# Fitting a nanobody to a Pantoea plasmid stabilization protein

Our target was a plasmid stabilization system protein from an unclassified Pantoea: MHKISRQALKDINLLYNRFLSQFCPDQARKILKEIEECIDLISCFPETGKDCCHLMKGLRQYSYRGCVFYYRLHKKHVYIIRMLDGESEHNLSGKSEQ

Our starting binder was this nanobody, numbered sequentially along the chain: QVQLQESGGGLVQAGGSLRLTCALSERISNSWVLGWFRQPPGKEREFVASLRLSTGVRHYTDSVKGRFTISRDNAENTLYLQMNSLKTEDTAVYYCAAKDTDPGSPYYGQTYWGQGTQVTVSS

Modelled complex:
């Protein structure tokens, strides 16, 4: 149903570690669960996100609670390219890692 | 196959409420995810809300959060969208959608869509 890029895994781990350091383990686990639920939504309904072809051909984005998921369809699979928060979002311009 | 039919659309004044109904032609299992999408005039169809039946988890797009509620009546095989505090920006054709996430299901791999119901919010 979906695949997660190496860079997107790093994005998620960075957010998790930030929550762990700024809050507590329970809050860090909660944000991971919410991220998993968003990925499930995108995988079930790829139409959820908006077309972002201005950044990259075939790219779609979905925003949830200060995070932006960037993804595309590849052979019936949703491929999660990045998951950026407000601090990192502007760095996506003109770059794709997988 | 599974057919979806929306109803309950219409003309309503800003600040008003409306409840959309989506009837499914067959009973579905808890492996399904149900959703509402809308297409505003001259724009692409956009996500509104979803409900994962296995967990009861709901998602909403930011612009409707706190105003819209997705729900289901299992006995009536029906999906609802309760829309409160309507704004002119909510004017759109609303579509229900359903997808079976069980890879072993004969329904797996496709999204089922209704034909849509018009909601018009006047100032």
């Amino acid at each position: 149903m979906h695949k997660i890029s190496r860079q997107a895994l790093k994005d998620i781990n960075l957010l998790y570690n930030r929550f762990l350091s700024q809050f507590c383990p329970d809050q860090a686990r909660k944000i991971l669960k919410e991220i998993e639920e968003c990925i499930d939504l995108i995988s079930c309904f790829p139409e959820t996100g908006k077309d972002c072809c201005h950044l990259m051909k075939g790219l779609r984005q979905y925003s949830y609670r200060g995070c932006v998921f960037y993804y595309r369809l590849h052979k019936k699979h949703v491929y999660i390219i990045r998951m950026l928060d407000g601090e990192s979002e502007h760095n996506l311009s003109g770059k794709s890692e997988q | 196959q599974v057919q979806l039919q929306e109803s309950g659309g219409g003309l309503v004044q800003a600040g008003g409420s409306l409840r959309l109904t989506c009837a499914l032609s067959e009973r579905i299992s808890n492996s399904w995810v149900l959703g509402w999408f809308r297409q505003p005039p001259g724009k692409e169809r956009e996500f509104v809300a979803s409900l994962r039946l296995s967990t009861g988890v709901r998602h909403y797009t930011d612009s409707v959060k706190g105003r819209f509620t997705i729900s289901r009546d299992n006995a009536e095989n029906t999906l609802y969208l309760q829309m409160n505090s309507l704004k002119t920006e909510d004017t759109a054709v609303y579509y229900c959608a359903a997808k079976d996430t069980d890879p072993g299901s004969p329904y797996y791999g496709q999204t089922y869509w209704g034909q849509g119901t018009q909601v018009t919010v006047s100032s």

Every structure and every effect on binding described here came from a computer model's predictions, and none was measured.

## CDR3 and the surface around target Phe45

We began with p.Ser54Ala/p.Gln110Glu/p.Thr111Ile. On the binder, Ser54 in CDR2 and Gln110 in CDR3 had no lasting contact with the target, while Thr111, also in CDR3, rested against target Phe45.

Predicted affinity stayed about level, and the starting design remained the current lead. Ile111 met the same ring, the other two positions stayed free, and binder Phe37 lost its contact with target Glu47. A more hydrophobic neighbour for Phe45 brought no evident benefit in this combination.

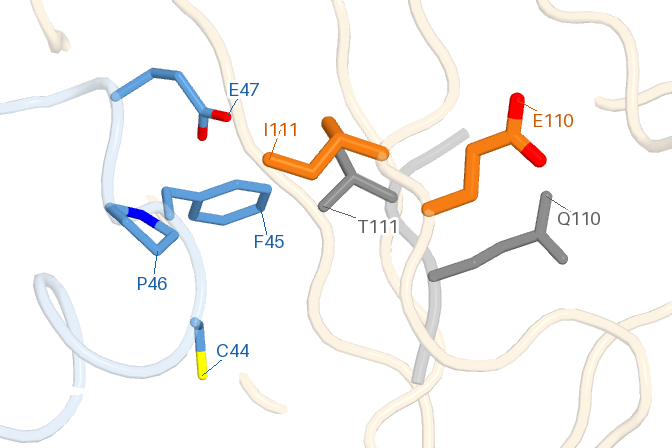
Mutations p.Thr111Ile/p.Gln110Glu, with old side chains gray, new ones orange, and target Cys44, Phe45, Pro46 and Glu47 blue. Dashes in these pictures mark polar contacts in a single prediction; the text follows the consensus of the predictions, so the two can differ.

Next came p.Arg52Asn/p.Ala98Gln/p.Tyr108Leu. Arg52 in CDR2 had brushed target Asp40 and Cys44, and in CDR3, Ala98 had grazed target Phe45 and Tyr108 target Met1.

The modelled interaction hardly changed. Asn52 still skimmed Cys44, Gln98 had no regular partner, and Leu108 just reached target Lys76, while binder Thr111 gained a hydrogen bond to target Glu47. Contacts so faint probably left little to lose.

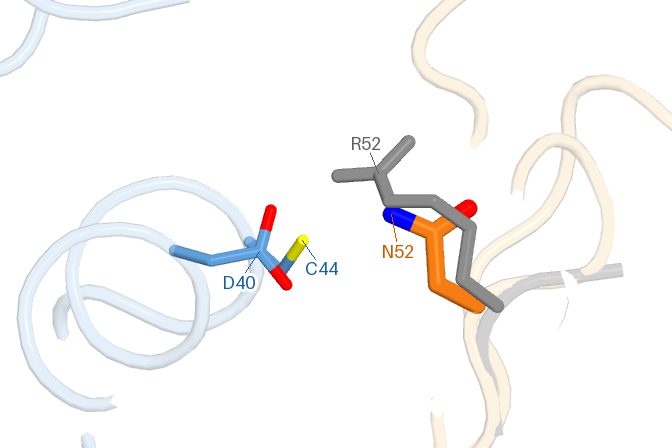
Mutation p.Arg52Asn near target Asp40 and Cys44, with the old binder superimposed on the new pose.

The candidate p.Ala98Trp/p.Tyr108Phe changed the same two CDR3 residues, which had lain at the fringes of target Phe45 and Met1.

There was no appreciable predicted gain or loss. Despite its bulk, Trp98 only grazed Phe45. Phe108 settled against target Lys76, whose long aliphatic stem can accommodate a ring, but that contact apparently added little.

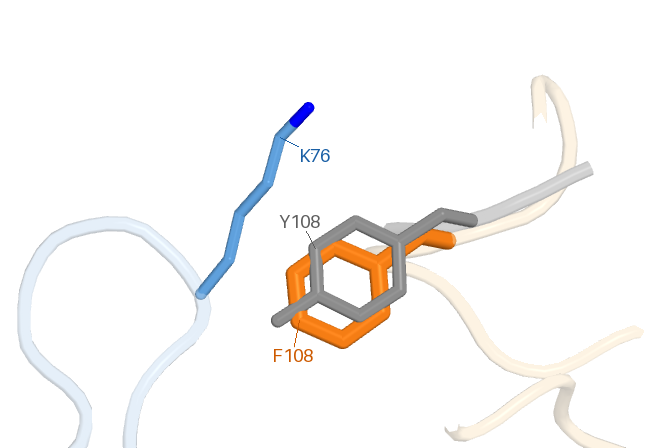
Mutation p.Tyr108Phe beside target Lys76.

With p.Thr111Val, the binder residue leaning on target Phe45 exchanged its hydroxyl for a methyl group.

By the model, this candidate was about as likely to bind as the current lead. Val111 kept the ring contact, and binder Lys99 added a hydrogen bond to the backbone of target Ser43. Threonine and valine have nearly the same shape, which may have mattered more here than polarity.

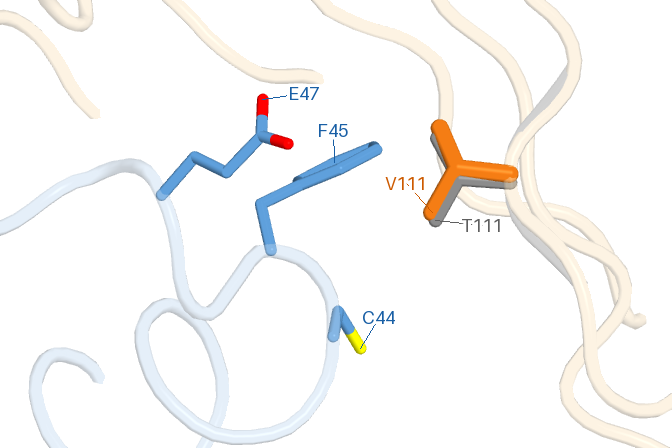
Mutation p.Thr111Val among target Cys44, Phe45 and Glu47.

The same exchange elsewhere in CDR3 gave p.Thr101Val. Thr101 had made only glancing contact with target Cys44, at the end of a helix.

Predicted affinity held steady. Val101 did sit more snugly against Cys44, a reasonable pairing of nonpolar side chains, but that alone seemed too little to matter.

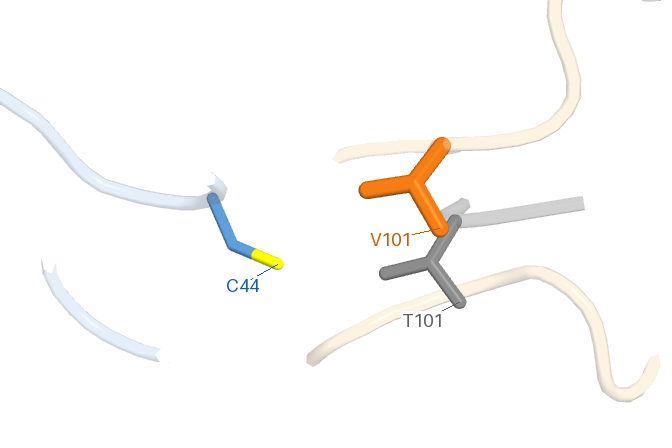
Mutation p.Thr101Val next to target Cys44.

In p.Pro106Val/p.Thr111Val, a CDR3 proline with no settled target contact was replaced along with the threonine beside target Phe45.

The modelled interaction remained much as it was. Val106 found no partner, Val111 lay against Phe45, and the hydrogen bond from binder Lys99 to the backbone of target Ser43 reappeared. The resemblance to p.Thr111Val alone suggested that the starting design did not depend on Pro106.

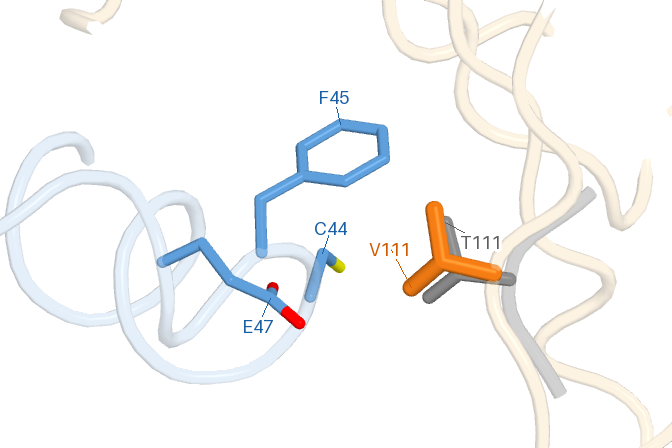
Mutation p.Thr111Val with target Cys44, Phe45 and Glu47.

## CDR1, CDR2 and the middle of CDR3

Still working from the starting design, we came to p.Gly35Arg/p.His59Asn. Gly35 in CDR1 had lightly touched target Phe45, and His59 in CDR2 had nestled against target Cys38, Leu41 and Tyr64.

Predicted affinity fell sharply. The model could not place the binder reliably, so there were no new contacts to read. A long, charged arginine may not have fitted where glycine had been, and asparagine may have covered less surface than the histidine ring, but the two effects could not be separated.

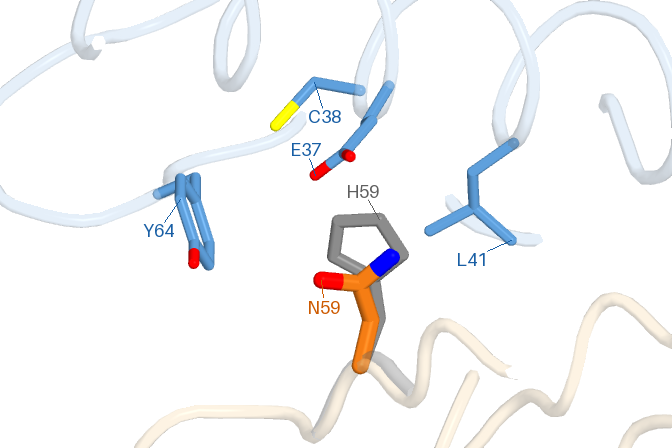
Mutation p.His59Asn near target Glu37, Cys38, Leu41 and Tyr64, with the candidate superimposed on the earlier pose.

Back in CDR3, p.Tyr108Thr put a small polar residue in place of the ring that had brushed target Met1.

This left predicted affinity essentially unchanged. Thr108 made no consistent contact, although binder His59 gained a hydrogen bond to the backbone of target Glu37. The tyrosine appeared to be dispensable.

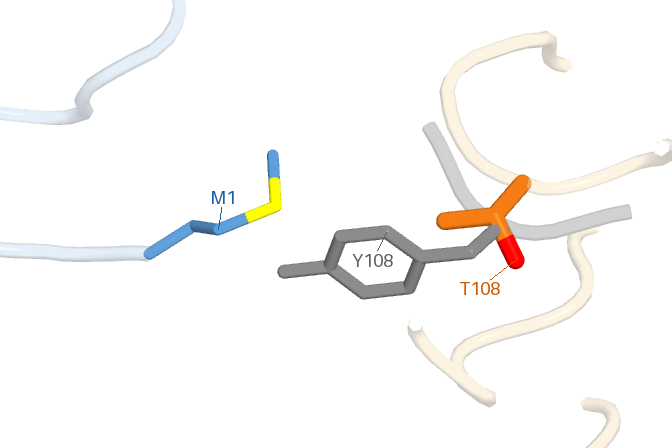
Mutation p.Tyr108Thr with target Met1.

Then came p.Tyr107Pro/p.Tyr108Ser, which replaced two adjacent CDR3 rings. Tyr107 had no stable target partner, and Tyr108 had only its faint contact with target Met1.

The result was a predicted gain, and this candidate became the current lead. Its contacts did not explain why, since Pro107 remained unengaged and Ser108 merely grazed target Lys76. Proline restricts the backbone and might have favoured a useful loop shape, though neither mutation was tested alone.

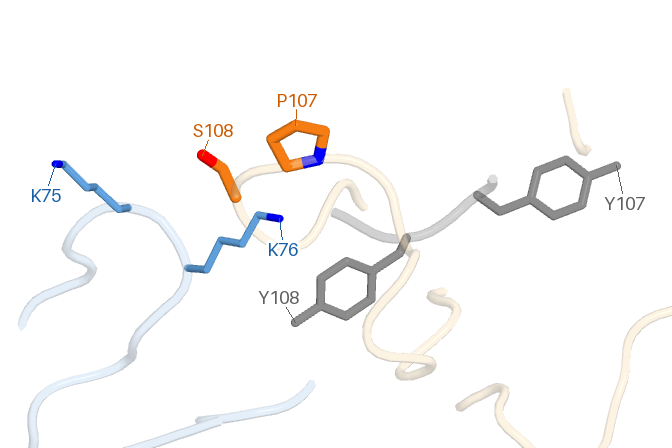
Mutations p.Tyr108Ser/p.Tyr107Pro near target Lys75 and Lys76, with the old binder superimposed on the new pose.

On that background, p.Val33Ile lengthened a CDR1 side chain by one carbon. Val33 had sat against target Cys44 and Phe45.

The modelled interaction got much stronger, and Ile33 joined the current lead. It touched the same two residues, while target Cys44 gained binder Thr101 as a packing partner and lost binder Lys99. In this design, binder Pro107 also lay against target Lys76, His77 and Val78, and Ser108 hydrogen-bonded to the backbone of target Lys75. Isoleucine may have filled the hydrophobic patch better and helped CDR3 settle into place.

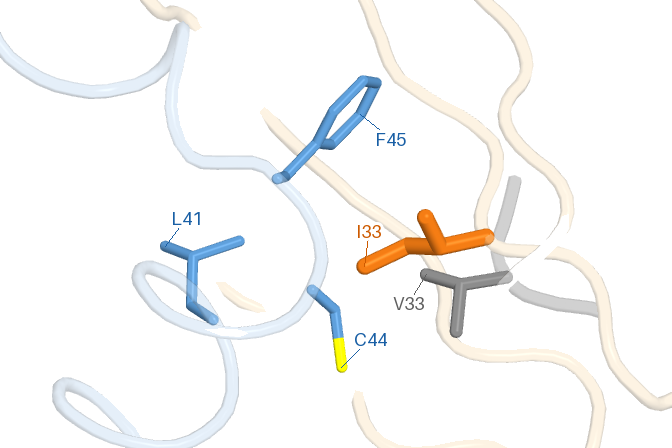
Mutation p.Val33Ile beside target Leu41, Cys44 and Phe45.

The candidate p.Ala97Tyr/p.Pro107Tyr/p.Ser108Glu altered CDR3 in three places. Ala97 had touched target Phe45, Pro107 had covered target Lys76 through Val78, and Ser108 had contacted target Leu73 and Lys75.

A large predicted loss followed, with no dependable placement of the binder. Tyrosine may have crowded Phe45 at position 97, or the other mutations may have spoiled the fit along the target's Lys75 loop. Tyr107 had been tolerated in the starting design, so it seemed unlikely to be the whole explanation.

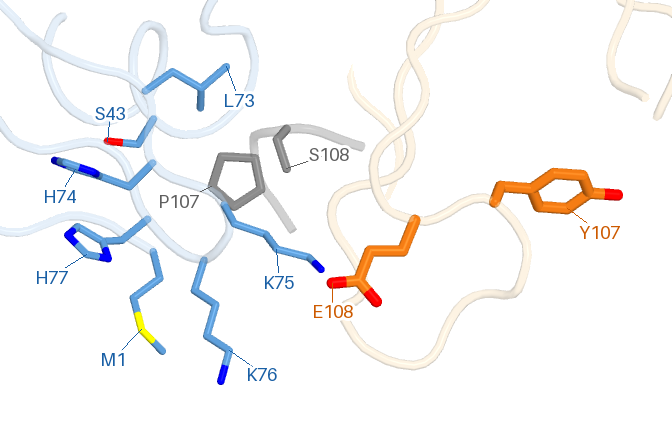
Mutations p.Pro107Tyr/p.Ser108Glu, superimposed on the earlier pose, near target Met1, Ser43 and Leu73 through His77.

## The target face from Glu37 to Glu47

We turned to CDR2 with p.Arg52Trp/p.Thr55Arg. In the current lead, Arg52 lay against target Asp40 and Cys44 and formed a salt bridge with Asp40, whereas Thr55 had no persistent contact.

Predicted affinity scarcely moved, and the pair was not adopted. Trp52 covered the same residues and Arg55 took over the salt bridge, but binder Ile33 lost target Cys44 and binder Ala97 lost target Phe45. It looked like an even trade, with the positive charge delivered from another position.

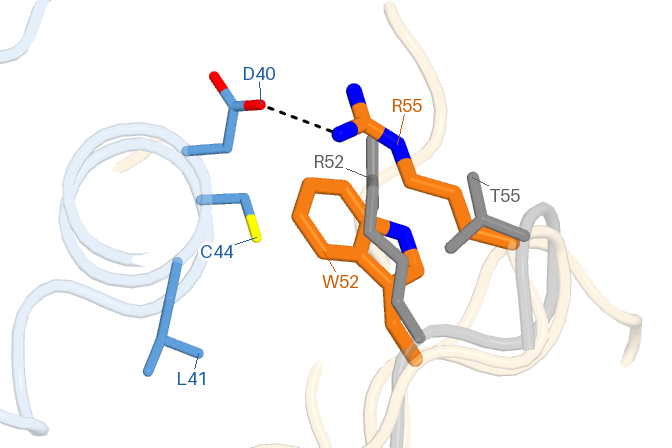
Mutations p.Arg52Trp/p.Thr55Arg facing target Asp40, Leu41 and Cys44.

In p.Leu34Phe/p.Lys99Arg, both old residues had bordered target Phe45. Leu34 in CDR1 had only skimmed it, while Lys99 in CDR3 had lain against it and formed a salt bridge with target Glu47.

The model made this candidate less likely to bind. Phe34 stayed peripheral, and Arg99 hydrogen-bonded to the backbone of target Cys44 in place of both lysine interactions. Keeping the charge had not kept the contacts, which plausibly accounted for the loss, although Phe34 could have contributed.

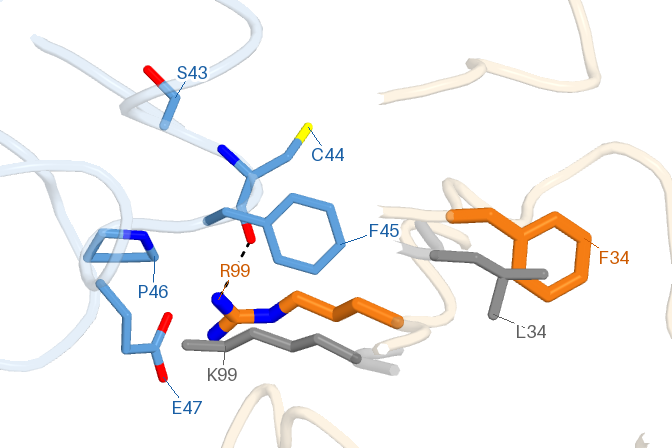
Mutations p.Lys99Arg/p.Leu34Phe alongside target Ser43 through Glu47.

Next was p.Val57Tyr/p.Lys99Met/p.Thr111Glu. Val57 in CDR2 had touched target Glu37. Lys99 had its contacts with target Phe45 and Glu47, and Thr111 had both leaned on Glu47 and hydrogen-bonded to it.

The modelled interaction got weaker, despite several new contacts. Tyr57 met target Glu34 and Glu37 and hydrogen-bonded to target Tyr64, and binder Arg45 and Arg52 formed salt bridges with target Glu47 and Glu37, respectively. Met99 and Glu111 both touched Phe45, but neither engaged Glu47, and binder Asp62 let go of target Tyr64 and Arg65. Removing a positive charge and adding a negative one near Glu47 was one plausible cause.

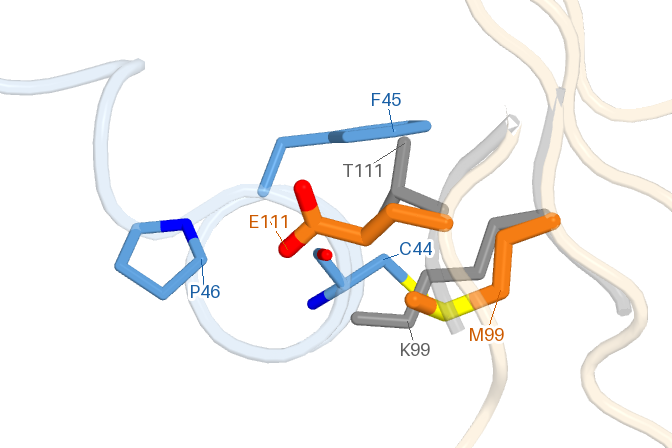
Mutations p.Lys99Met/p.Thr111Glu near target Cys44, Phe45 and Pro46, with the old binder superimposed on the new pose.

The candidate p.Gly35Glu/p.His59Asn/p.Pro106Thr involved all three CDRs. Gly35 had grazed target Phe45, and Pro106 target Lys75 and Lys76. His59 had rested on target Leu41, Tyr62 and Tyr64, with a hydrogen bond to Tyr62.

Predicted affinity fell steeply. The binder adopted a different pose, in which none of the new residues held a target contact. Both candidates that combined a charged residue at 35 with Asn59 had thus fared badly, suggesting that the fit needed the tiny glycine, the histidine ring, or both.

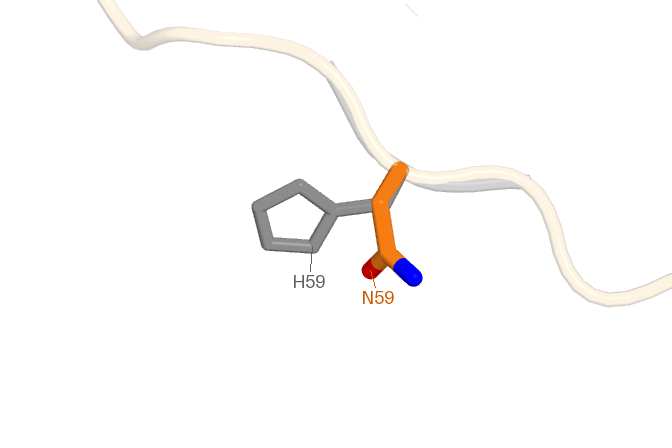
Mutation p.His59Asn, with the old binder superimposed on the new pose and no target residue near enough to draw.

With p.Thr101Val/p.Thr111Val, two familiar mutations were tried on the current lead, where Thr101 touched target Cys44 and Thr111 hydrogen-bonded to target Glu47.

By the model, binding was about as likely as before. Val101 kept Cys44, Val111 touched target Phe45 and Glu47 without the hydrogen bond, and binder Pro107 spread onto target Pro46 and Leu73. Meanwhile, binder Arg52 lost its salt bridge to target Asp40, and binder Ile33 and Ala97 gave up some packing. The gains and losses may have cancelled.

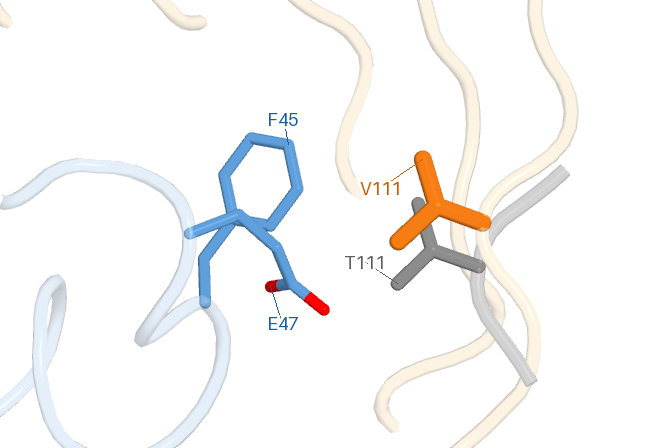
Mutation p.Thr111Val beside target Phe45 and Glu47.

Another combination of earlier mutations was p.Arg52Trp/p.Thr55Arg/p.Thr101Val. Arg52 had paired with target Asp40 and shared target Cys44 with Thr101, while Thr55 had been unengaged.

Predicted affinity rose, and all three mutations entered the current lead. Trp52 covered Asp40 and Cys44, Arg55 lay against Asp40 and formed a salt bridge with it, and Val101 met Cys44. Binder Pro107 added target Pro46 and Leu73, although binder Ile33, Phe47 and Ala97 lost target Cys44, Leu41 and Phe45, respectively. Neither the CDR2 pair nor Val101 had helped without the other, so they may have cooperated to give Cys44 a more hydrophobic surround.

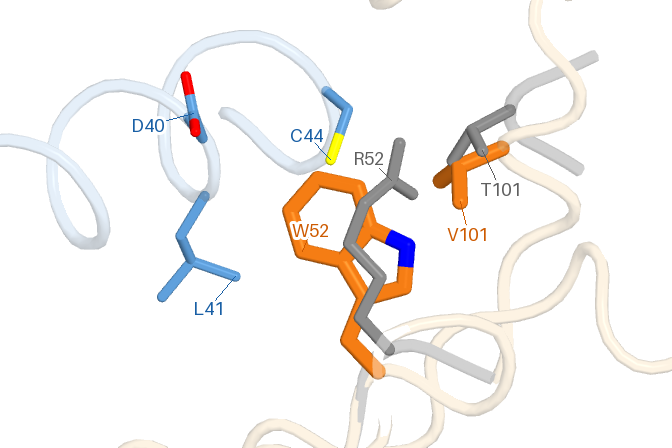
Mutations p.Arg52Trp/p.Thr101Val around target Asp40, Leu41 and Cys44.

From there, p.Ile33Leu/p.Arg55Lys/p.Pro106Val changed the isoleucine on target Phe45, the arginine paired with target Asp40, and the proline skimming target Lys75 and Lys76.

This brought a predicted loss. Leu33 touched target Leu41 and Phe45, Lys55 kept the salt bridge without the packing, and Val106 just reached target Met1. Elsewhere, binder Lys99 lost its salt bridge to target Glu47, and Pro107 withdrew from target Pro46 and Leu73. Modest changes in shape seemed to have disturbed CDR3, though no single mutation could be blamed.

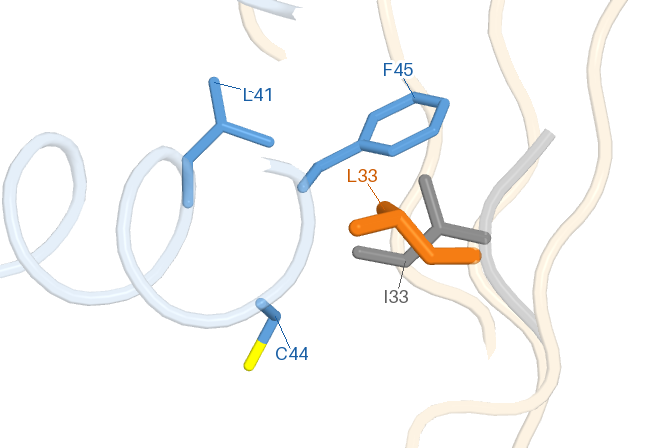
Mutation p.Ile33Leu beside target Leu41, Cys44 and Phe45.

## The interface as a whole

The best design overall carried p.Val33Ile/p.Arg52Trp/p.Thr55Arg/p.Thr101Val/p.Tyr107Pro/p.Tyr108Ser. Its predicted affinity was far above that of the start, and its interface was modelled with confidence.

Its sequence was: QVQLQESGGGLVQAGGSLRLTCALSERISNSWILGWFRQPPGKEREFVASLWLSRGVRHYTDSVKGRFTISRDNAENTLYLQMNSLKTEDTAVYYCAAKDVDPGSPPSGQTYWGQGTQVTVSS

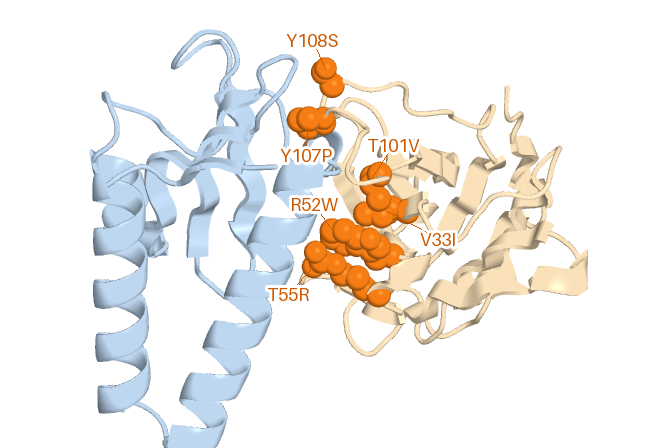
The whole final complex, with the target pale blue, the binder pale orange, and side chains that differ from the start as orange spheres.

So what did this target want from a binder? The predictions favoured closely fitted hydrophobic cover for target Cys44 and Phe45. Binder Ile33, the only mutation to give a large predicted gain by itself, joined framework Phe37 on Phe45, while aromatic Trp52 and compact Val101 covered Cys44. The neighbouring acids had positive partners, with binder Arg55 on target Asp40 and binder Lys99 on target Glu47, which also accepted a hydrogen bond from binder Thr111.

On one flank, the favoured design kept rings at binder Phe47 and His59 against target Tyr62, with binder Asp62 and Lys65 engaging target Tyr64. On the other, it placed rigid Pro107 and small, polar Ser108 along the target stretch from Leu73 to Val78.

The warnings all came from combined mutations, so each was tentative. The predictions disfavoured a charged residue at binder position 35 together with loss of His59, and larger residues at 97, 107 and 108 together. They also went against both candidates that replaced Lys99, and against Leu33 combined with Lys55 and Val106. Extra contacts alone often did little, and the model preferred side chains that fitted the hydrophobic patch while leaving target Asp40 and Glu47 with their positive partners.